# An antibody Fv against a thioredoxin domain: residue swaps across the interface

The target is a thioredoxin domain-containing protein, and the chain shown may be one domain of it. Thioredoxin folds are known for a pair of cysteines that carry out thiol-disulfide exchange, here Cys10 and Cys13.

Target sequence: MIYLFGADWCANCKLVKPMLANVDYKYIDVDSDEGIALTAKYAIRGLPTMINVETTDRFTGVPKNVAELKQKMGI

The binder is an antibody Fv, a heavy and a light variable domain. Residues are numbered sequentially along each chain, not by an antibody scheme.

Starting design: VH: QVQLVQSGAEVKKPGASVKVSCKASGYNTDYAVFSWVRQAPGQGIEWMGWIKLSKGKTNYAQKVQGRVTMTTDRSTSTAYMDLRSLRSDDTAVYYCARSYLFEVGGKFYLTAFDVWGQGTTVTVSS VL: DVVMTQSPLSLPVTLGQPASISCRSSQSQLFSDGSITVNWFQQRPGQSPRRLIYKESYRSSGVPDRFSGSGSGTDFTLKISRVEAEDVGFYYCMQSFRSPATFGGGTKVEIK

In silico complex, binder last:
């Protein structure tokens, strides 16, 4: 399971969503109450941030391509 | 449960200083950011600045620049706001609020304000 | 600085009737799409502020659905569909996207 931390005001977050088209992920809105709690739990400082909650692999920013995304996230 | 607990009320004379504390509990505070605001009697809310718990880095509102110092104690998850050279118009309730600071493309965005301390009344009178 | 202007300053309402509070920002361009995001806070008598609405229209956890927010550009609105006695207090809009964070002047809601 991949968590994608983002925000509506985060333009780079929109670039990452198409790269996850064939990946099961949960979008975490950092402005929501759930997103605030998860931001604290996972120590999120930059957006977008992806975390594989099973392997702890993480990546902040926009990957170069889908291949880099999959390698960095262990998928 | 997430809580911000502030120090008690203060009565001060003009020219003195006041130091208000804000202790956080119930969440991971490693990257905690605390905003400080104040509310004068019958007035709106004024933002004074923020401080990062882990590094002590600050950003002060221009209106209080030079008179305010914010500090932290990481071991107790506590933020402090010290306001010097008090004037009667500094009479207010002072609040701390949970904030987060996110970096996107080299810019920083202050968010949350979802949990507030109970407030600390500071009265400045001669 | 982004100035947040609220109206009215005082809003006497009848129990069970709707209430509407306006907030206008002095600037609309805070990020690439040209929008400001606005939060709304409730301050009951003798209490600290409580976040009601974030990002203009999303209710915070535990906030009754009689509270709703809307708006875009520079004009934002908080509505209470049917005012209850517990809704008495002050309401503030706020932006923190542009430093310094700034609040509206507040609107006092009271039962007439």
């Amino acid at each position: 399971m991949i968590y994608l931390f983002g925000a509506d005001w985060c333009a780079n977050c929109k670039l990452v969503k198409p790269m996850l088209a064939n990946v099961d992920y949960k979008y975490i809105d950092v402005d929501s109450d759930e997103g605030i709690a998860l931001t604290a739990k996972y120590a999120i400082r930059g957006l977008p941030t992806m975390i594989n909650v099973e392997t702890t692999d993480r990546f902040t920013g926009v990957p170069k391509n889908v291949a880099e995304l999959k390698q960095k996230m262990g998928i | 449960q997430v809580q911000l607990v502030q120090s008690g009320a203060e009565v001060k004379k003009p020219g003195a200083s006041v130091k208000v504390s804000c202790k956080a509990s119930g969440y991971n505070t490693d990257y905690a950011v605390f905003s400080w605001v104040r509310q004068a009697p019958g007035q709106g809310i004024e933002w004074m600045g923020w401080i990062k718990l882990s590094k002590g880095k600050t950003n002060y509102a221009q209106k209080v620049q030079g008179r305010v110092t914010m500090t932290t104690d990481r071991s107790t998850s506590t933020a402090y706001m010290d306001l010097r050279s008090l004037r009667s118009d500094d009479t207010a309730v002072y609040y701390c609020a949970r904030s987060y600071l996110f970096e996107v493309g080299g810019k920083f965005y202050l968010t949350a304000f979802d949990v507030w301390g109970q407030g600390t009344t500071v009265t400045v009178s001669s | 600085d982004v100035v947040m202007t609220q109206s009215p300053l005082s809003l006497p309402v009848t129990l069970g009737q709707p209430a509407s509070i306006s907030c206008r920002s002095s600037q609309s361009q805070l990020f690439s799409d040209g929008s400001i995001t606005v939060n709304w806070f409730q301050q009951r008598p003798g209490q600290s502020p409580r976040r009601l609405i974030y990002k203009e229209s999303y209710r915070s956890s535990g906030v009754p659905d009689r509270f709703s927010g809307s708006g875009s550009g520079t004009d934002f609105t908080l509505k209470i569909s049917r005012v209850e006695a517990e809704d008495v207090g002050f309401y503030y809009c706020m932006q923190s996207f542009r430093s310094p964070a700034t609040f509206g002047g507040g609107t006092k809601v009271e039962i007439k």

Structures and outcomes alike are computed: each verdict on binding rests on a model's estimate of the interface, and nothing here is measured.

## The target site and the starting contacts

The site combines a greasy surface with a charged rim. Trp9 is its most prominent aromatic residue, with Cys10, Val30, Ile44 and Leu47 nearby. Ile36, Thr39 and Ala40 form a second, mostly nonpolar patch. Asp8, Asp29, Asp31 and Asp33 supply negative charge, while Lys14 and Arg45 supply positive charge.

In the starting model, the heavy chain covers much of the nonpolar surface with its third loop, CDR-H3. Heavy Phe102 and Val104 lie near Trp9 and Leu47, and heavy Tyr100 covers Ile36, Thr39 and Ala40. Heavy Glu103 pairs backbone to backbone with target Arg45 and Leu47. In CDR-H1, the side chain of heavy Asn28 hydrogen-bonds to the backbone of target Ala40. The light chain brings Phe31 and Phe97 to Trp9, and it meets the acidic rim with two salt-bridging residues: Arg51 to target Asp33, and Lys55 to target Asp8 and Asp29.

Each mutant below is compared with the incumbent, the best design so far, which at first is the starting design.

## Heavy CDR-H3 around Trp9 and Ile36

The first mutant has leucine in place of heavy Phe102. The phenylalanine sits in CDR-H3 against target Trp9, Val30, Thr39, Ile44 and Leu47. Measured against the incumbent, the mutant is predicted to be better, and it becomes the new incumbent. Leu102 rests on Val30, Ile44, Arg45 and Leu47, while light Asp33 and light Thr37 now contact Trp9. A plausible reason is that leucine stays nonpolar but takes up less room than a phenyl ring, leaving space for the light chain at Trp9.

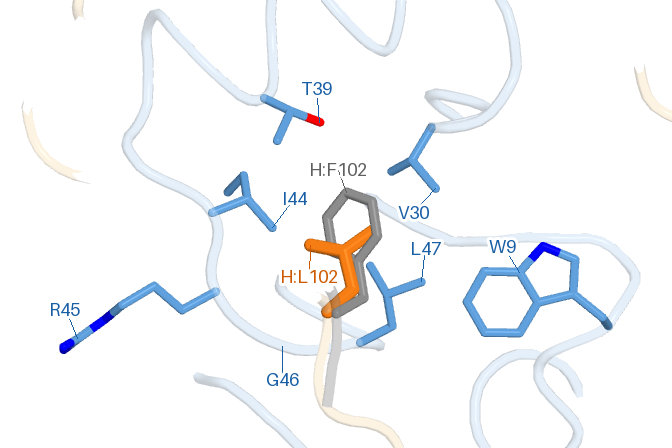
Leucine in place of heavy Phe102, old side chain gray and new one orange, with target Trp9, Val30, Thr39, Ile44, Arg45, Gly46 and Leu47 in blue. Each close-up shows one of several predicted models, with close polar atoms joined by dashes; the text counts only contacts that most of the models share.

The next mutant has glycine in place of heavy Ala112, further along the same loop. The alanine's methyl group touches target Ile36. Introduced into this binder, the swap is a severe setback for predicted binding, and the incumbent stays. The model does not place Gly112 with any confidence, so there are no new contacts to interpret. Glycine has no side chain to offer Ile36 and makes a loop more flexible, and either property may contribute.

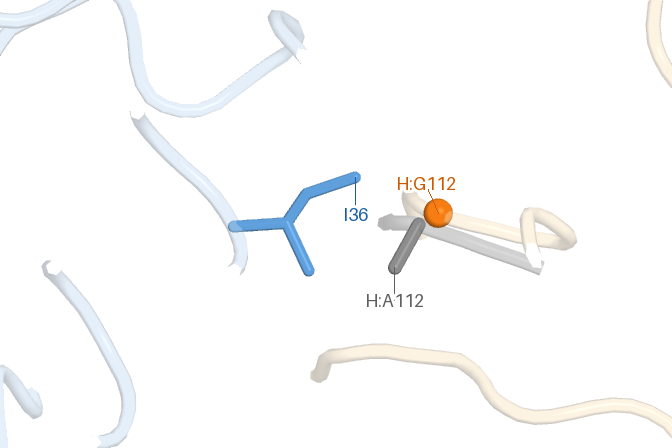
Glycine in place of heavy Ala112, with target Ile36.

Alanine in place of heavy Tyr109 comes next. This tyrosine lies against target Trp9. The variant, set against the incumbent, is a weaker binder of the target by prediction, and it is not carried forward. Ala109 still reaches Trp9, and light Ser35 gains a side-chain hydrogen bond to the backbone of target Asp8, but light Asp33 loses its contact with Trp9. The likely cost is the tyrosine ring, which offers Trp9 a much larger aromatic surface than a methyl group can.

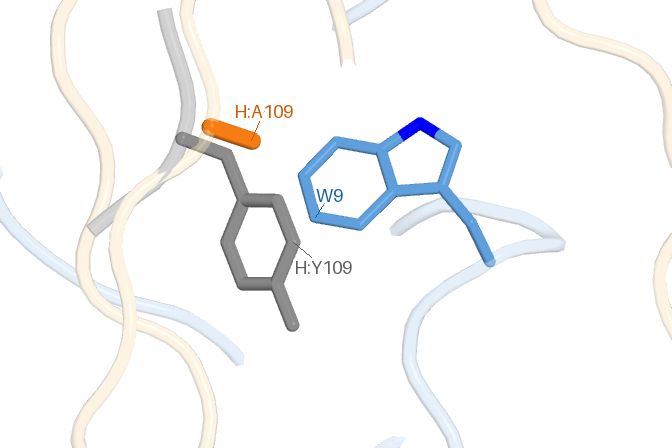
Alanine in place of heavy Tyr109, with target Trp9.

## Heavy CDR-H1 beside Ala40

Attention moves to heavy Asn28 in CDR-H1, which packs against target Ala40 and hydrogen-bonds through its side chain to that residue's backbone. The swap is isoleucine in place of Asn28. In this binder, it is predicted to reduce binding, so the incumbent is unchanged. Ile28 has no lasting contact with the target. Heavy Tyr31 gains a hydrogen bond to Arg45 and light Ser35 gains one to the backbone of Asp8, while heavy Tyr100 no longer touches Thr39. The new polar contacts do not appear to make up for what is lost at Ala40, where isoleucine has no polar group to replace the amide.

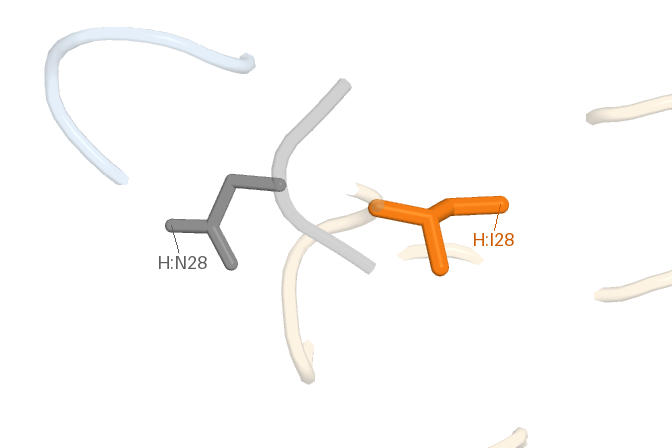
Isoleucine in place of heavy Asn28, with the old binder laid onto the new pose and no target residue close enough to be drawn.

At the same position, another mutant has glycine in place of heavy Asn28, starting from the same contacts with Ala40. Due to this swap, the interaction is predicted to be undermined, and the incumbent remains. Gly28 only grazes Ala40, and the hydrogen bond is gone. As with isoleucine, the missing side-chain amide is the simplest explanation.

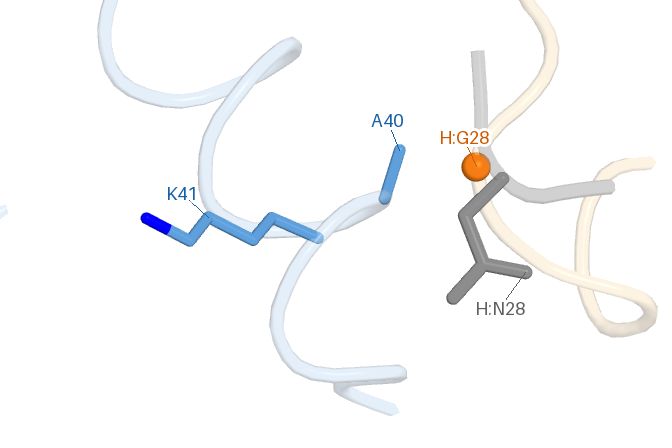
Glycine in place of heavy Asn28, with target Ala40 and Lys41.

## Heavy CDR-H3 and the neighbouring CDR-H2

Back in CDR-H3, the next mutant has isoleucine in place of heavy Leu102. In the incumbent, Leu102 rests on target Val30, Ile44, Arg45 and Leu47. Mutant against incumbent, the prediction is far worse, and leucine stays. Ile102 meets Trp9 and Leu47 but gives up Val30, Ile44 and Arg45. The two side chains are equally nonpolar and of equal size, so the difference probably lies in shape: isoleucine branches next to the backbone, leucine one carbon further out.

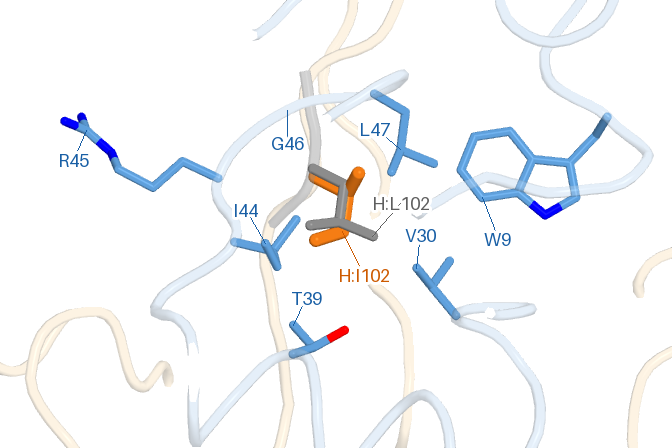
Isoleucine in place of heavy Leu102, with target Trp9, Val30, Thr39, Ile44, Arg45, Gly46 and Leu47.

Histidine in place of heavy Asp114 is next. This aspartate, near the end of CDR-H3, packs against Ile36 but also sits close to target Asp33, which has the same negative charge. Introduced into this binder, the swap is a predicted setback for binding, and it is dropped. His114 still packs against Ile36, heavy Thr29 comes to rest on Ala40, and heavy Tyr100 gains a hydrogen bond to the backbone of Ile36. Heavy Asn28, however, loses its hydrogen bond to the backbone of Ala40. Removing a like-charge neighbour might have been expected to help. The lost Asn28 bond may be part of why it does not, though the contacts leave this uncertain.

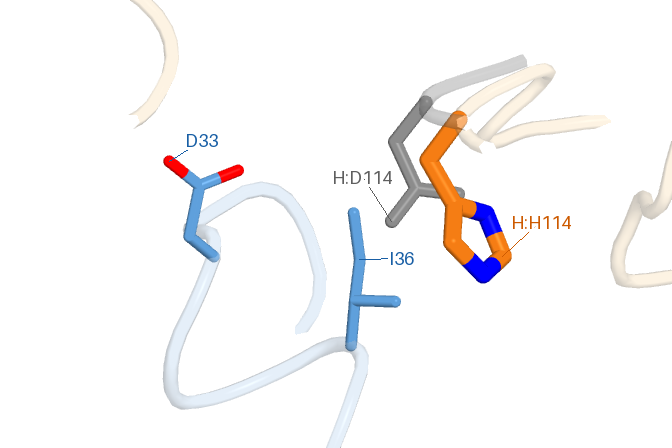
Histidine in place of heavy Asp114, with target Asp33 and Ile36.

One mutant carries two swaps: tyrosine in place of heavy Ser54, in CDR-H2, and valine in place of heavy Thr111, in CDR-H3. Ser54 has no lasting contact with the target, while Thr111 packs against Trp9. The double variant, set against the incumbent, is a stronger binder of the target by prediction, and both swaps are carried forward. Tyr54 also lacks a lasting contact, and Val111 makes only a light touch on Trp9 and Asp31. The contacts do not explain the gain, and since the swaps arrive together, neither can be credited alone.

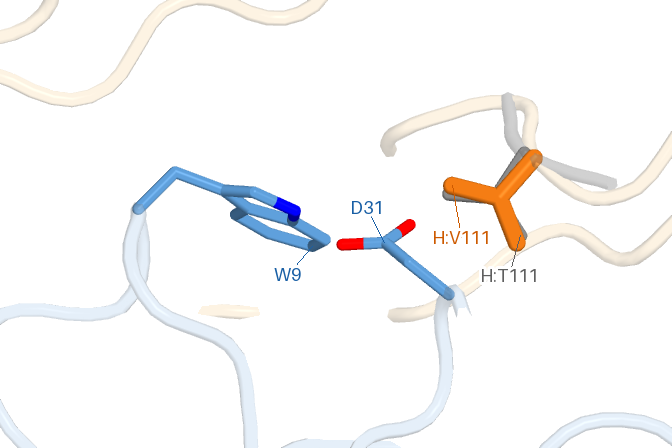
Valine in place of heavy Thr111, with target Trp9 and Asp31.

## Heavy CDR-H1: Asn28 and Tyr31

With the new incumbent in place, heavy Asn28 still packs against Ala40 and bonds to its backbone. The next swap is alanine in place of Asn28. In this binder, it is predicted to reduce binding, and asparagine stays. Ala28 makes only marginal contact with Ala40. Alanine is small and nonpolar, so the likely loss is again the amide and its hydrogen bond. Heavy Asp114 also moves away from its like-charged neighbour, target Asp33, with no net benefit.

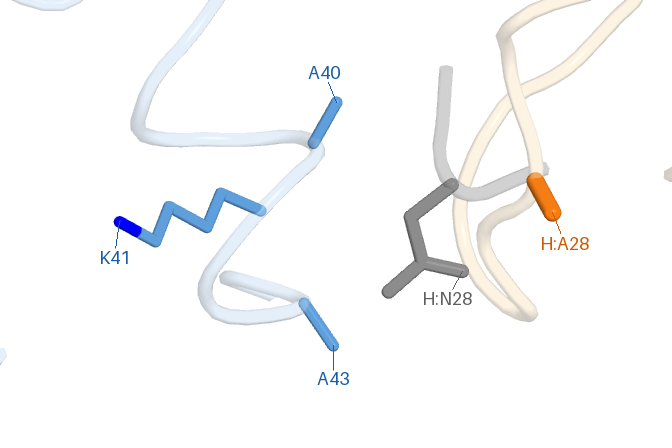
Alanine in place of heavy Asn28, with target Ala40, Lys41 and Ala43.

Phenylalanine in place of heavy Tyr31 tests the other main CDR-H1 contact. Tyr31 lies on target Ala43 and Arg45. Due to this swap, the interaction is predicted to be essentially undisturbed: the two designs come out about the same, and the incumbent, with Tyr31, is kept. Phe31 covers the same two residues, although the salt bridge between light Asp33 and target Lys14 disappears. The ring seems to be what matters here, with the hydroxyl adding little.

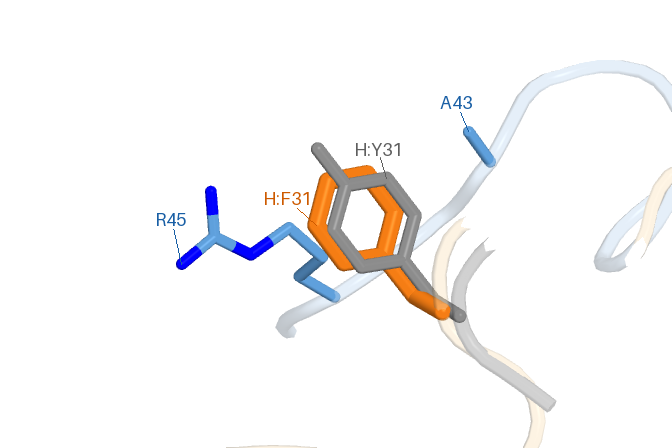
Phenylalanine in place of heavy Tyr31, with target Ala43 and Arg45.

Glycine in place of heavy Asn28 now returns, this time in an incumbent that also carries Tyr54 and Val111. Asn28 has the same packing and hydrogen bond at Ala40 as before. Mutant against incumbent, the prediction is far worse, and the swap is rejected. Gly28 barely meets Ala40. Val111 packs more firmly on Trp9, but light Asp33 loses its hydrogen bond to the Trp9 backbone. The absent asparagine side chain remains the most likely cause, and the lost light-chain bond may add to it.

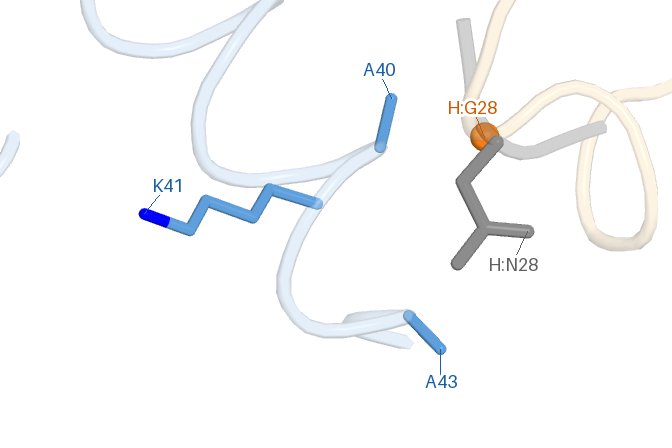
Glycine in place of heavy Asn28 in the later incumbent, with target Ala40, Lys41 and Ala43.

## The centre of heavy CDR-H3

The next mutant has alanine in place of heavy Val104, a residue that packs against target Trp9, Cys10 and Leu47. Introduced into this binder, the swap is a large predicted improvement for binding, and it defines a new incumbent. Ala104 stays on Trp9 and Cys10 but leaves Leu47, and heavy Leu102 also loses its contact with Leu47. The contacts alone would not suggest a gain. One possibility is that the smaller side chain relieves crowding.

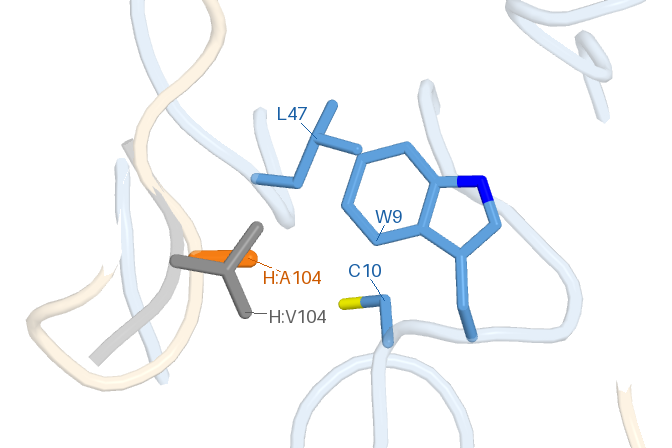
Alanine in place of heavy Val104, with target Trp9, Cys10 and Leu47.

Tryptophan in place of heavy Leu102 follows. In this incumbent, Leu102 lies on Val30, Ile44 and Arg45. The variant, set against the incumbent, is a far weaker binder of the target by prediction, and leucine is retained. The model cannot settle the position of Trp102, so no contacts can be read from it. The bulk of the double ring is a reasonable suspect.

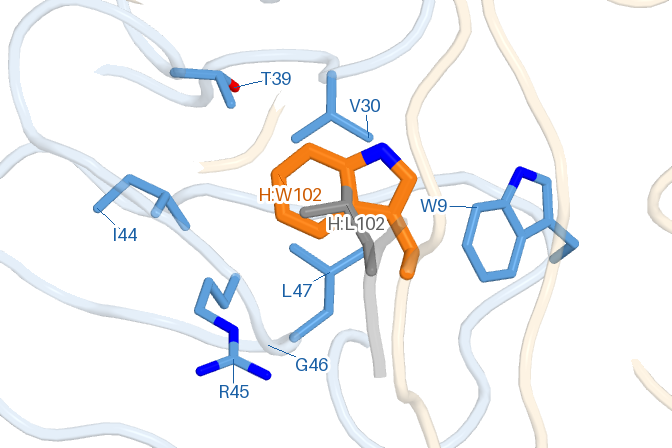
Tryptophan in place of heavy Leu102, with target Trp9, Val30, Thr39, Ile44, Arg45, Gly46 and Leu47.

At the same place, and with the same old contacts, the next mutant has proline in place of heavy Leu102. In this binder, the swap is predicted to reduce binding, and the incumbent holds. Pro102 touches Trp9 and Leu47 instead. Heavy Tyr100 shifts with it, gaining contacts with Val30 and Ile44 and a hydrogen bond to the Ile44 backbone, but leaving Ile36 and Ala40. Proline's rigid ring restricts the backbone, which may be why the neighbouring residue is displaced.

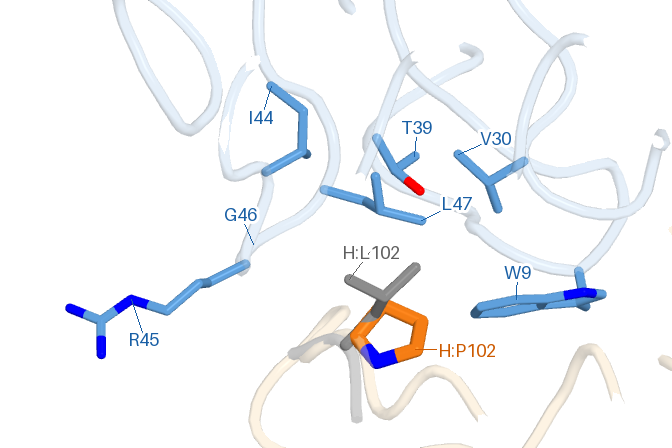
Proline in place of heavy Leu102, with target Trp9, Val30, Thr39, Ile44, Arg45, Gly46 and Leu47.

Phenylalanine in place of heavy Tyr100 comes next. In the incumbent, Tyr100 packs against Ile36, Thr39 and Ala40. Due to this swap, the interaction is predicted to be reinforced, and the mutant becomes the incumbent. Phe100 covers the same three residues, and heavy Leu102 regains Leu47. The tyrosine's hydroxyl has no hydrogen bond to the target in the incumbent, so losing a polar group from a largely nonpolar contact is a likely advantage.

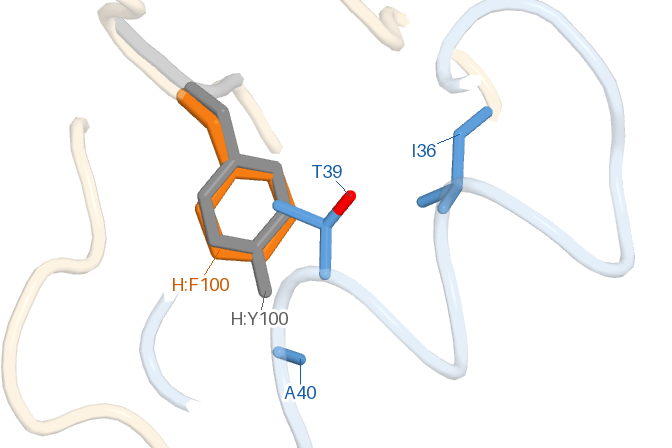
Phenylalanine in place of heavy Tyr100, with target Ile36, Thr39 and Ala40.

Another mutant pairs two swaps in CDR-H3: aspartate in place of heavy Leu102 and tyrosine in place of heavy Ala112. Leu102 lies on Val30, Ile44, Arg45 and Leu47, and Ala112 on Ile36. Mutant against incumbent, the prediction is far worse, and neither swap is kept. The model places neither new side chain reliably. A charged aspartate suits nonpolar Val30, Ile44 and Leu47 poorly, but the harm cannot be divided between the two swaps.

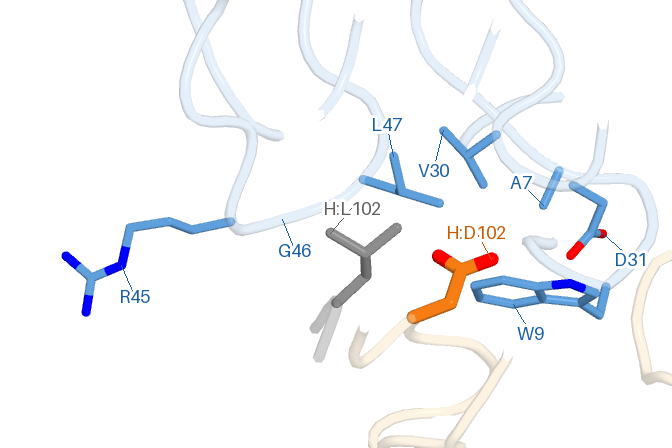
Aspartate in place of heavy Leu102, laid onto the earlier design's pose, with target Ala7, Trp9, Val30, Asp31, Arg45, Gly46 and Leu47.

## The final design

The best design overall is therefore the mutant that gained Phe100. Relative to the start, its heavy chain carries Tyr54, Phe100, Leu102, Ala104 and Val111, and its light chain is unchanged. It is predicted to bind far better than the starting design.

Final design: VH: QVQLVQSGAEVKKPGASVKVSCKASGYNTDYAVFSWVRQAPGQGIEWMGWIKLYKGKTNYAQKVQGRVTMTTDRSTSTAYMDLRSLRSDDTAVYYCARSFLLEAGGKFYLVAFDVWGQGTTVTVSS VL: DVVMTQSPLSLPVTLGQPASISCRSSQSQLFSDGSITVNWFQQRPGQSPRRLIYKESYRSSGVPDRFSGSGSGTDFTLKISRVEAEDVGFYYCMQSFRSPATFGGGTKVEIK

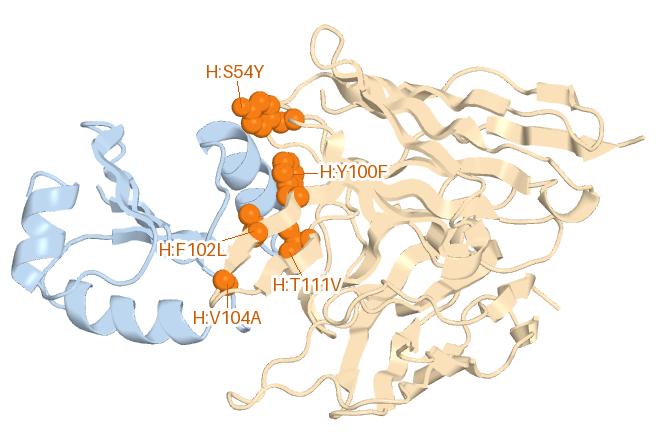
The whole final complex, target pale blue and binder pale orange, with the side chains that differ from the start as orange spheres.

## What this target wants from a binder

The predictions favor a heavy chain that fits the nonpolar surface closely. At heavy 102, facing Val30, Ile44, Arg45 and Leu47, they favor leucine over phenylalanine, isoleucine, tryptophan and proline: being nonpolar is not enough, and shape appears to count. Aspartate also fares badly there, though only alongside a second swap. At heavy 104, by Trp9 and Cys10, they favor alanine over the larger valine.

Aromatic rings suit three heavy positions. Phenylalanine is preferred to tyrosine at 100, over Ile36, Thr39 and Ala40. Either serves at 31, over Ala43 and Arg45. Tyrosine is preferred to alanine at 109, against Trp9.

Heavy 28 calls for asparagine, whose side chain bonds to the Ala40 backbone; glycine, alanine and isoleucine are all predicted to be worse. At heavy 112, alanine is favored over glycine, while tyrosine is untested on its own. At heavy 114, aspartate is favored over histidine despite sitting near target Asp33, so a like charge close by is not by itself a reason to change a residue. Tyr54 and Val111 are favored as a pair, with their separate effects unknown.

The light chain is never altered, so its role is read from the model alone. Arg51 and Lys55 place positive charge against the target's aspartates, and Phe31 and Phe97 add aromatic surface at Trp9. These contacts suit the site's chemistry and are sensible to preserve, but no swap here tests them.